Student: The target is an Rrf2 family transcriptional regulator from the Terrabacteria group.

Target sequence: MQLTRRAEYAIRTMLDIASNLDDQPLMSKEIAARQDIPPNFLIQIVPELRSAGLIHTVRGSGGGIYLTKKPSEITLRYIVEAIEGPIALNQCLIGDASCERKPRCPVHEVWALAQKQMLAVLEATTLAGLVDQSQSGKKASKTSAPTDVAGKINNEVELEV

Starting minibinder: EEFDLYDYDLIYEFLEMAFAYVRDPGKEYTYEELKEKGKEFFKYLEEEVGISLEDAKEQLKEYGDEYGDEYSEELYEKVIELLEKLEAEQ

Computed backbone of the complex, before any changes:
Amino acid sequence: MQLTRRAEYAIRTMLDIASNLDDQPLMSKEIAARQDIPPNFLIQIVPELRSAGLIHTVRGSGGGIYLTKKPSEITLRYIVEAIEGPIALNQCLIGDASCERKPRCPVHEVWALAQKQMLAVLEATTLAGLVDQSQSGKKASKTSAPTDVAGKINNEVELEV
Amino acid sequence: EEFDLYDYDLIYEFLEMAFAYVRDPGKEYTYEELKEKGKEFFKYLEEEVGISLEDAKEQLKEYGDEYGDEYSEELYEKVIELLEKLEAEQ
């Protein structure tokens, strides 16, 4: 599974908006410049985010981009699925149509479990939480280099705060 | 001569409307709204930017190719087709 460049830039866009709420309305060119996003990506992404109900825009002088929901209400999963559609690790998880082996496939349940755990992480991750990390110096979670981080997976996942 | 359509605010605004329309016709903008705003766009392109619609369409195609995926290319092609239709109706 790979996120597209569009999804990456959409995440950067939403994070930038959530980091600059006091400066709303935001200009798309300014977002692009701050986040190193080529303008030709942003011109497509803005309508997609608006259609998903994540932002609204006002045209003309004094207009710009506004966030429609509190950053605490916007999950990383929501942003990704707004751009990419439903997330799936394998074709057999995209509804039924393509895999006739599903009744007998021992690997299908493994994919389903792995996807569920990945989606739980994305659902637990909010824009508010990401903004707090980037502003508080908790980016110095330098413990990410030592092994005291949950990088060693166990049955009891403590990633949700 | 180098130009970037997205450096011109009126162009950027109109193209954003066009992308919204081709993705979901009638949801945010009607065809009539695009047709009306398109009059300003075509005039601005010629009189203020000083380029032809053909040059603008070529740059849009290059932008679509730069994305490198079929969905983006298709959207840019639909925008180009919309511009051709609107111009023919001027």
């Amino acid at each position: 599974m790979q996120l597209t460049r569009r999804a990456e830039y959409a995440i950067r866009t939403m994070l930038d908006i959530a980091s600059n709420l006091d400066d709303q309305p935001l200009m798309s060119k300014e977002i692009a410049a701050r986040q190193d996003i080529p303008p030709n990506f942003l011109i497509q992404i803005v309508p997609e985010l608006r259609s998903a109900g994540l932002i609204h825009t006002v045209r003309g002088s004094g207009g710009g981009i506004y966030l429609t929901k509190k950053p605490s209400e916007i999950t990383l999963r929501y942003i990704v699925e707004a751009i990419e559609g439903p997330i799936a690790l394998n074709q057999c998880l995209i509804g039924d149509a393509s895999c006739e082996r599903k009744p007998r496939c021992p690997v299908h349940e493994v994919w389903a479990l792995a996807q569920k755990q990945m989606l739980a992480v994305l659902e637990a991750t909010t824009l508010a939480g990401l903004v707090d990390q980037s502003q508080s110096g908790k980016k110095a979670s330098k413990t990410s280099a030592p092994t005291d981080v949950a990088g060693k997976i166990n049955n009891e996942v403590e990633l949700e705060v | 001569e180098e130009f970037d359509l997205y450096d011109y605010d009126l162009i950027y605004e109109f193209l954003e409307m066009a992308f919204a329309y081709v993705r979901d016709p009638g949801k945010e903008y009607t065809y009539e709204e695009l047709k009306e705003k398109g009059k300003e766009f075509f005039k601005y392109l010629e009189e203020e930017v000083g380029i032809s619609l053909e040059d603008a369409k070529e740059q849009l195609k290059e932008y679509g190719d730069e994305y490198g995926d079929e969905y983006s290319e298709e959207l840019y092609e639909k925008v180009i087709e919309l511009l051709e239709k609107l111009e023919a109706e001027q």

Tutor: Every structure and outcome here comes from computer prediction, not from an assay.

Student: Suppose the starting binder takes Y6E/E16V/Y63T/E66L. Would that be an upgrade?

Tutor: No, a predicted downgrade. Neither version settles into a reliable pose, so contacts cannot explain it. The starting design remains our template.

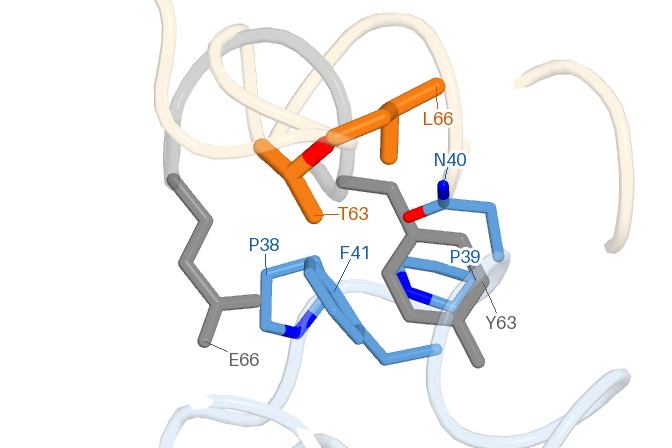
E66L/Y63T near target Pro39, Asn40 and Phe41, with the old binder laid onto the new pose (old side chains gray, new orange, target residues blue). Each close-up shows one of several predicted models, with close polar atoms joined by dashes; the discussion ignores those that don't recur across predictions.

Student: Does Y6L do anything to binding?

Tutor: Yes, it is predicted to strengthen it. A credible pose emerges, with binder Leu6, in a loop, resting against target Pro39 and Asn40. Leucine's compact hydrocarbon side chain may fit against the proline ring better than tyrosine does. This becomes the template.

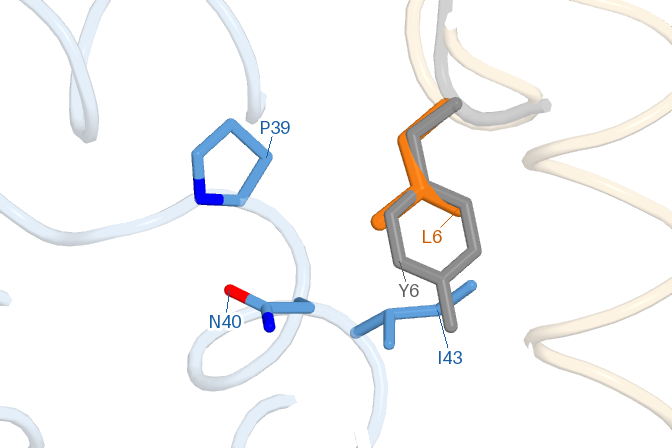
Y6L beside target Pro39, Asn40 and Ile43.

Student: Rank Y12W/E16D/Y67I/L75M against the template: which binds more strongly?

Tutor: The variant, by a large predicted margin. In the binder's first helix, Trp12 gives up tyrosine's hydrogen bond to the target's Ile43 backbone, but its broader ring touches target Lys29 and Pro39 as well as Ser28 and Ile43. Binder Asp16 keeps the salt bridge to target Arg50 while losing the packing on Val46 and Pro47.

In the binder's third helix, Ile67 still lies against target Asn40 and Phe41, trading a hydrogen bond to Asn40 for a backbone one to Arg5. Binder Met75 only grazes target Gln44, and binder Tyr63 and Tyr76 gain contacts with target Asn40. No edit can take sole credit, and all four carry forward.

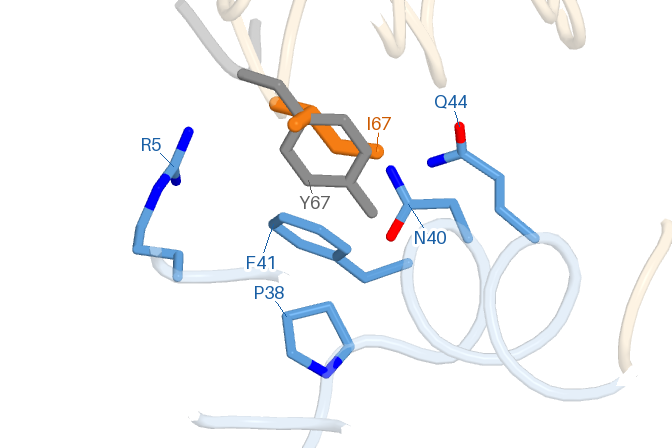
Y67I among target Arg5, Asn40 and Phe41.

Student: If the E28L variant were made, would it lose grip?

Tutor: Yes, its predicted grip loosens sharply, and no dependable pose remains. The binder's loop residue Glu28 lies along target Arg50 and forms a salt bridge with it. Leucine cannot pair with that charge, which probably explains the loss.

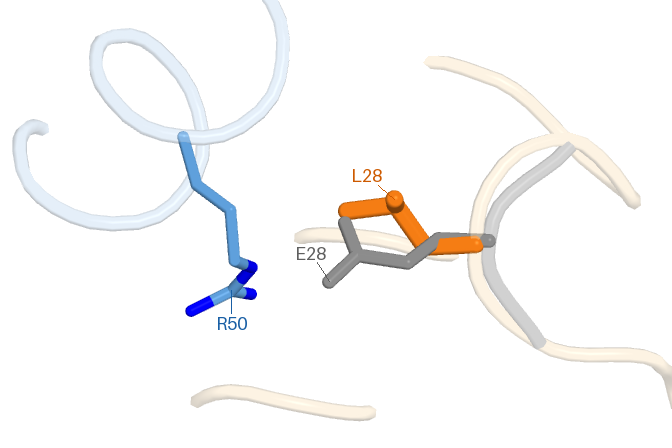
E28L by target Arg50, with the variant laid onto the earlier pose.

Student: Does E13W/Y63S/E66S/I67F bind more tightly than the template?

Tutor: No, much less tightly in the prediction, with no clear pose. In the template, binder Glu13 hydrogen-bonds to the target's Gly60 backbone, while binder Tyr63 and Ile67 cover target Asn40 and Glu66 brushes it. Reshaping both patches may be too much, but the edits cannot be separated.

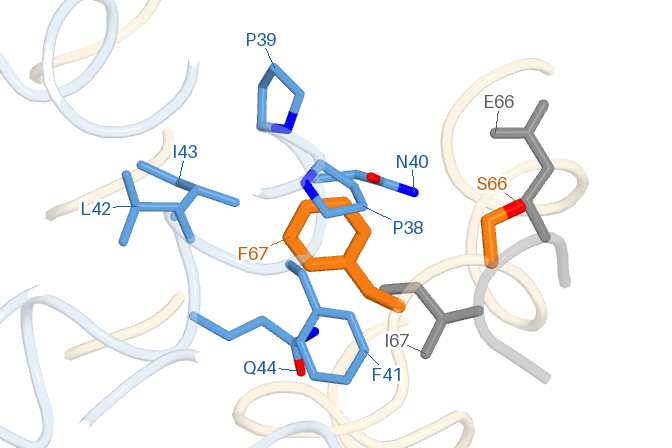
I67F/E66S near target Asn40 and Phe41, with the variant laid onto the earlier pose.

Student: Would swapping in K27D/K37D be an upgrade?

Tutor: Yes, a predicted upgrade. Lys37, in the binder's second helix, puts a positive charge near target Arg59, and aspartate turns that repulsion into a salt bridge. Binder position 27 goes from skimming target Ser51 to no lasting contact. The new bridge is the likelier cause, though it is not tested alone. Both edits join the template.

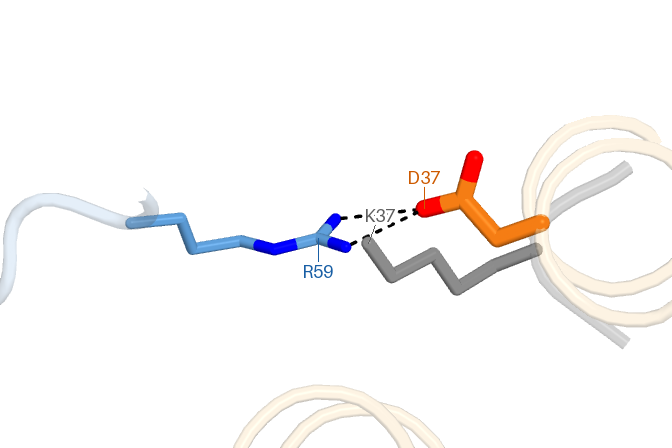
K37D beside target Arg59.

Student: Does D37N/Y63E/I67Q/Y71E change binding at all?

Tutor: Yes, it greatly weakens predicted binding, and the pose becomes uncertain. Binder Asn37 lacks the charge to pair with target Arg59. The other edits replace binder side chains lying against target Asn40, Phe41 and Arg6 with more polar ones. Either kind of loss could matter.

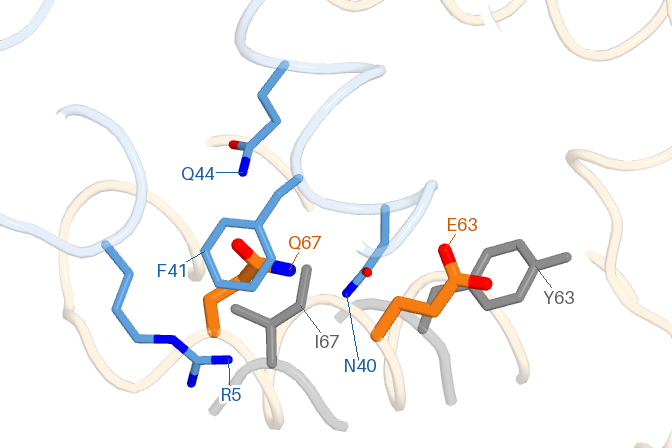
I67Q/Y63E near target Arg5, Asn40 and Phe41.

Student: Which binds more strongly, R23D or the template?

Tutor: The template, by far, in the prediction. Arg23, in the binder's first helix, packs and forms a salt bridge with target Glu48 and hydrogen-bonds to target Ser51. Aspartate is shorter and would presumably repel Glu48. The binder adopts another pose, with its Asp23 against target Asn40.

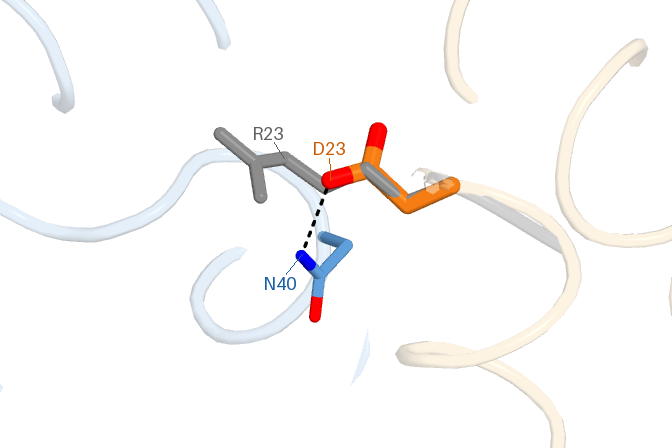
R23D near target Asn40, with the old binder laid onto the new pose.

Student: Would the A20S variant lose grip?

Tutor: No, its predicted grip stays about the same. Both alanine and serine at this binder position only skim target Pro47 and Arg50, so the added hydroxyl seems to offer little. The template keeps alanine.

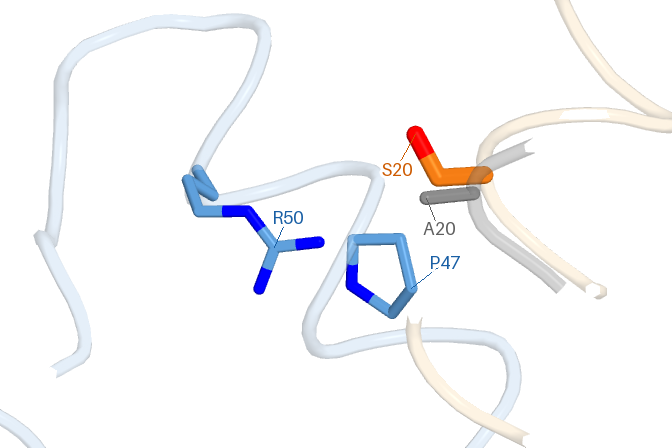
A20S beside target Pro47 and Arg50.

Student: Does D9K/E13K/D16S/Y71M bind more tightly than the template?

Tutor: No, it is predicted to bind far less tightly and has no reliable pose. Binder Asp9 and Glu13 sit near target Lys29 and Arg59, where lysines would plausibly be repelled. The binder also gives up Asp16's bridge to target Arg50 and Tyr71's ring against target Arg6.

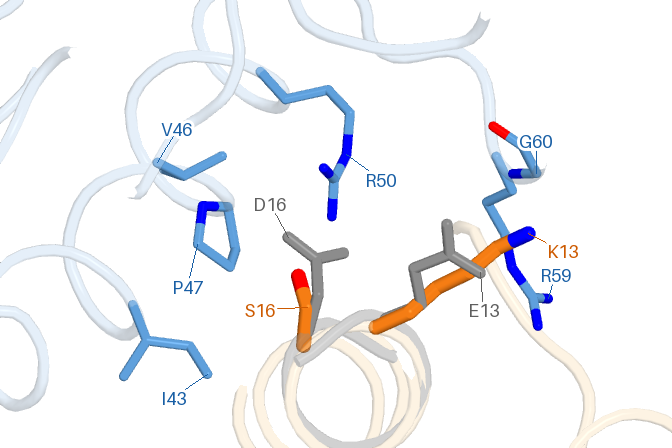
D16S/E13K near target Arg50, Arg59 and Gly60, with the variant laid onto the earlier pose.

Student: Suppose we try E28L/E87K. Is that an upgrade?

Tutor: No, a large predicted downgrade. Binder Leu28 still touches target Arg50, but the salt bridge is gone, and binder Glu13 stops packing against target Arg59. Binder position 87 makes no lasting contact either way. Since E28L also does badly alone, packing seems a poor substitute for charge here.

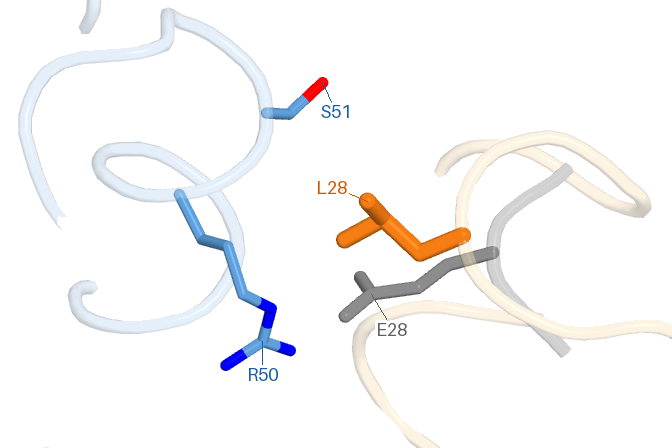
E28L beside target Arg50 and Ser51.

Student: Does L6F/D16E/R23M/D37E do anything to binding?

Tutor: Yes, it is predicted to weaken it. Binder Phe6 adds a contact with target Ile43, and binder Glu37 keeps the bridge to target Arg59. But binder Glu16 leaves target Arg50 for Ser28 and Ile43, while binder Met23 rests on target Pro47 and Glu48 without arginine's salt bridge or hydrogen bond. Those losses may outweigh the added packing.

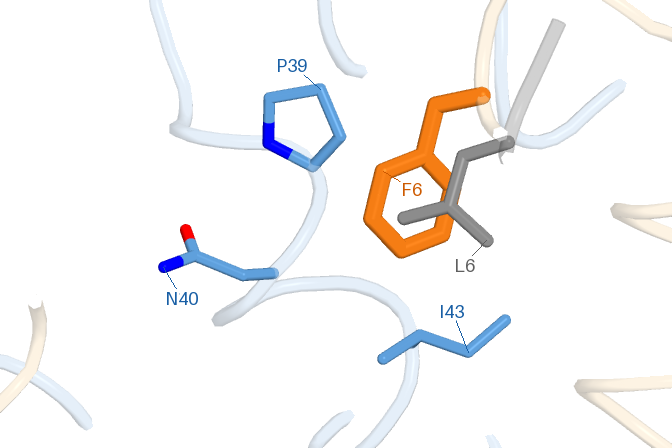
L6F beside target Pro39, Asn40 and Ile43.

Student: How does L15V/R23Y rank against the template?

Tutor: The template is predicted to bind much more strongly. Binder Val15 still meets target Ile43. Binder Tyr23 touches target Glu48 and Ser51, but without the salt bridge or hydrogen bond. Packing also slips at target Asn40, Gln44 and Arg59. The missing positive charge is a suspect again, though the smaller valine may contribute.

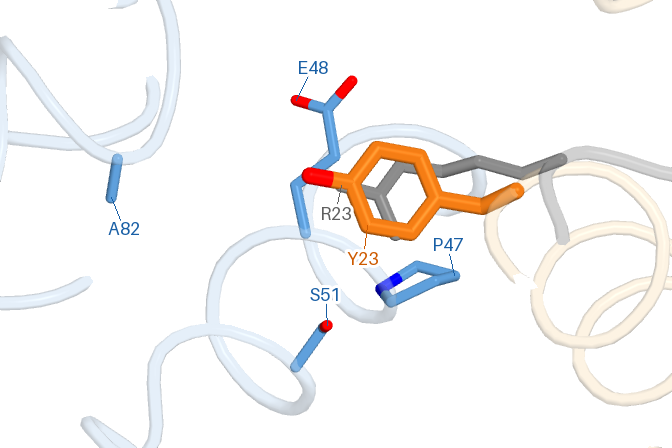
R23Y beside target Glu48 and Ser51.

Student: Would L6I/D16Y/F19H/A20T lose grip?

Tutor: Yes, its predicted grip is far looser, with no convincing pose. The binder loses Asp16's pairing with target Arg50, and its Phe19, which covers target Ile43 and Gln44, becomes a more polar histidine. Branched side chains at binder positions 6 and 20 might also fit poorly.

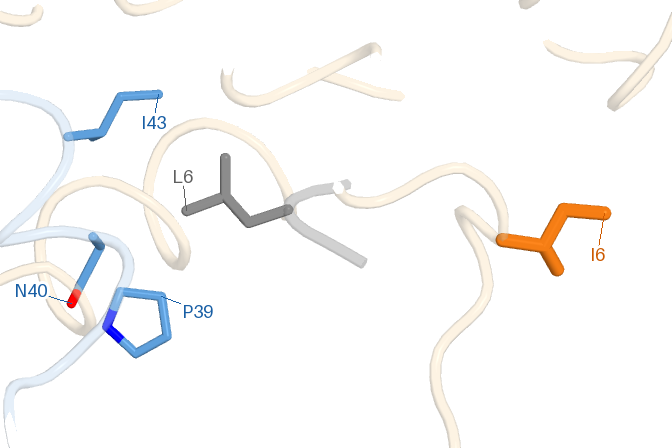
L6I near target Pro39, Asn40 and Ile43, with the variant laid onto the earlier pose.

Student: Does D9H/F19Y/E28R/D69A bind more tightly than the template?

Tutor: No, far less tightly by prediction, and the pose is uncertain. Binder Arg28 would face target Arg50 with a like charge, and binder Ala69 cannot keep aspartate's bridge to target Arg5. That could hide any effect of binder His9, near target Lys29, or of the hydroxyl added at binder position 19.

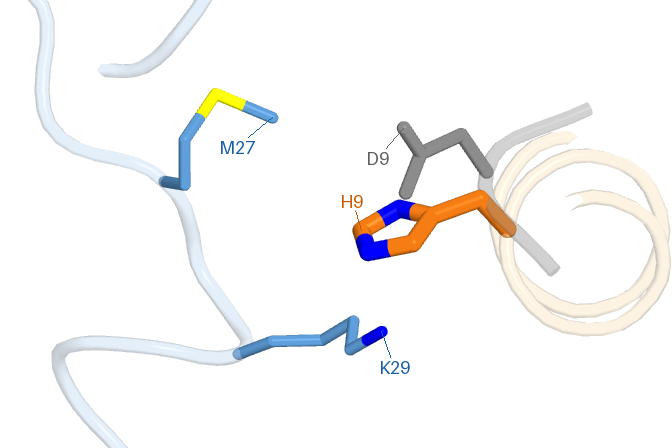
D9H near target Met27 and Lys29, with the variant laid onto the earlier pose.

Student: Which design comes out best overall?

Tutor: The template from round six, carrying Y6L/Y12W/E16D/K27D/K37D/Y67I/L75M. It has a confidently modelled interface and far better predicted binding than the start.

Final sequence: EEFDLLDYDLIWEFLDMAFAYVRDPGDEYTYEELKEDGKEFFKYLEEEVGISLEDAKEQLKEYGDEIGDEYSEEMYEKVIELLEKLEAEQ

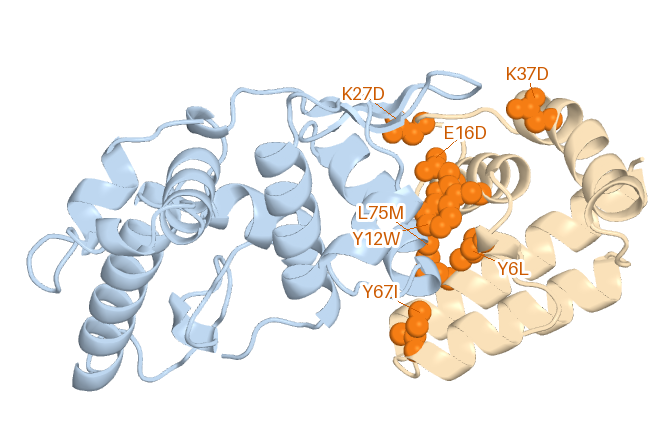
The whole final complex, with the target pale blue, the binder pale orange and side chains that differ from the start as orange spheres.

Student: So what does this target want from a binder?

Tutor: The predictions favor hydrophobic and aromatic side chains over the target's helical stretch from Pro39 to Gln44, supplied by binder Leu6, Trp12, Leu15, Phe19, Tyr63, Ile67 and Tyr76. Around that patch, they favor matched charges: binder Asp16 and Glu28 for target Arg50, binder Asp37 for target Arg59, binder Asp69 for target Arg5, and binder Arg23 for target Glu48.

Single edits support Leu6, Arg23 and Glu28 most directly, while the rest lean on grouped edits or modelled contacts. The predictions argue against putting like charges face to face, stripping side chains from around target Asn40, and trading a salt bridge for packing alone.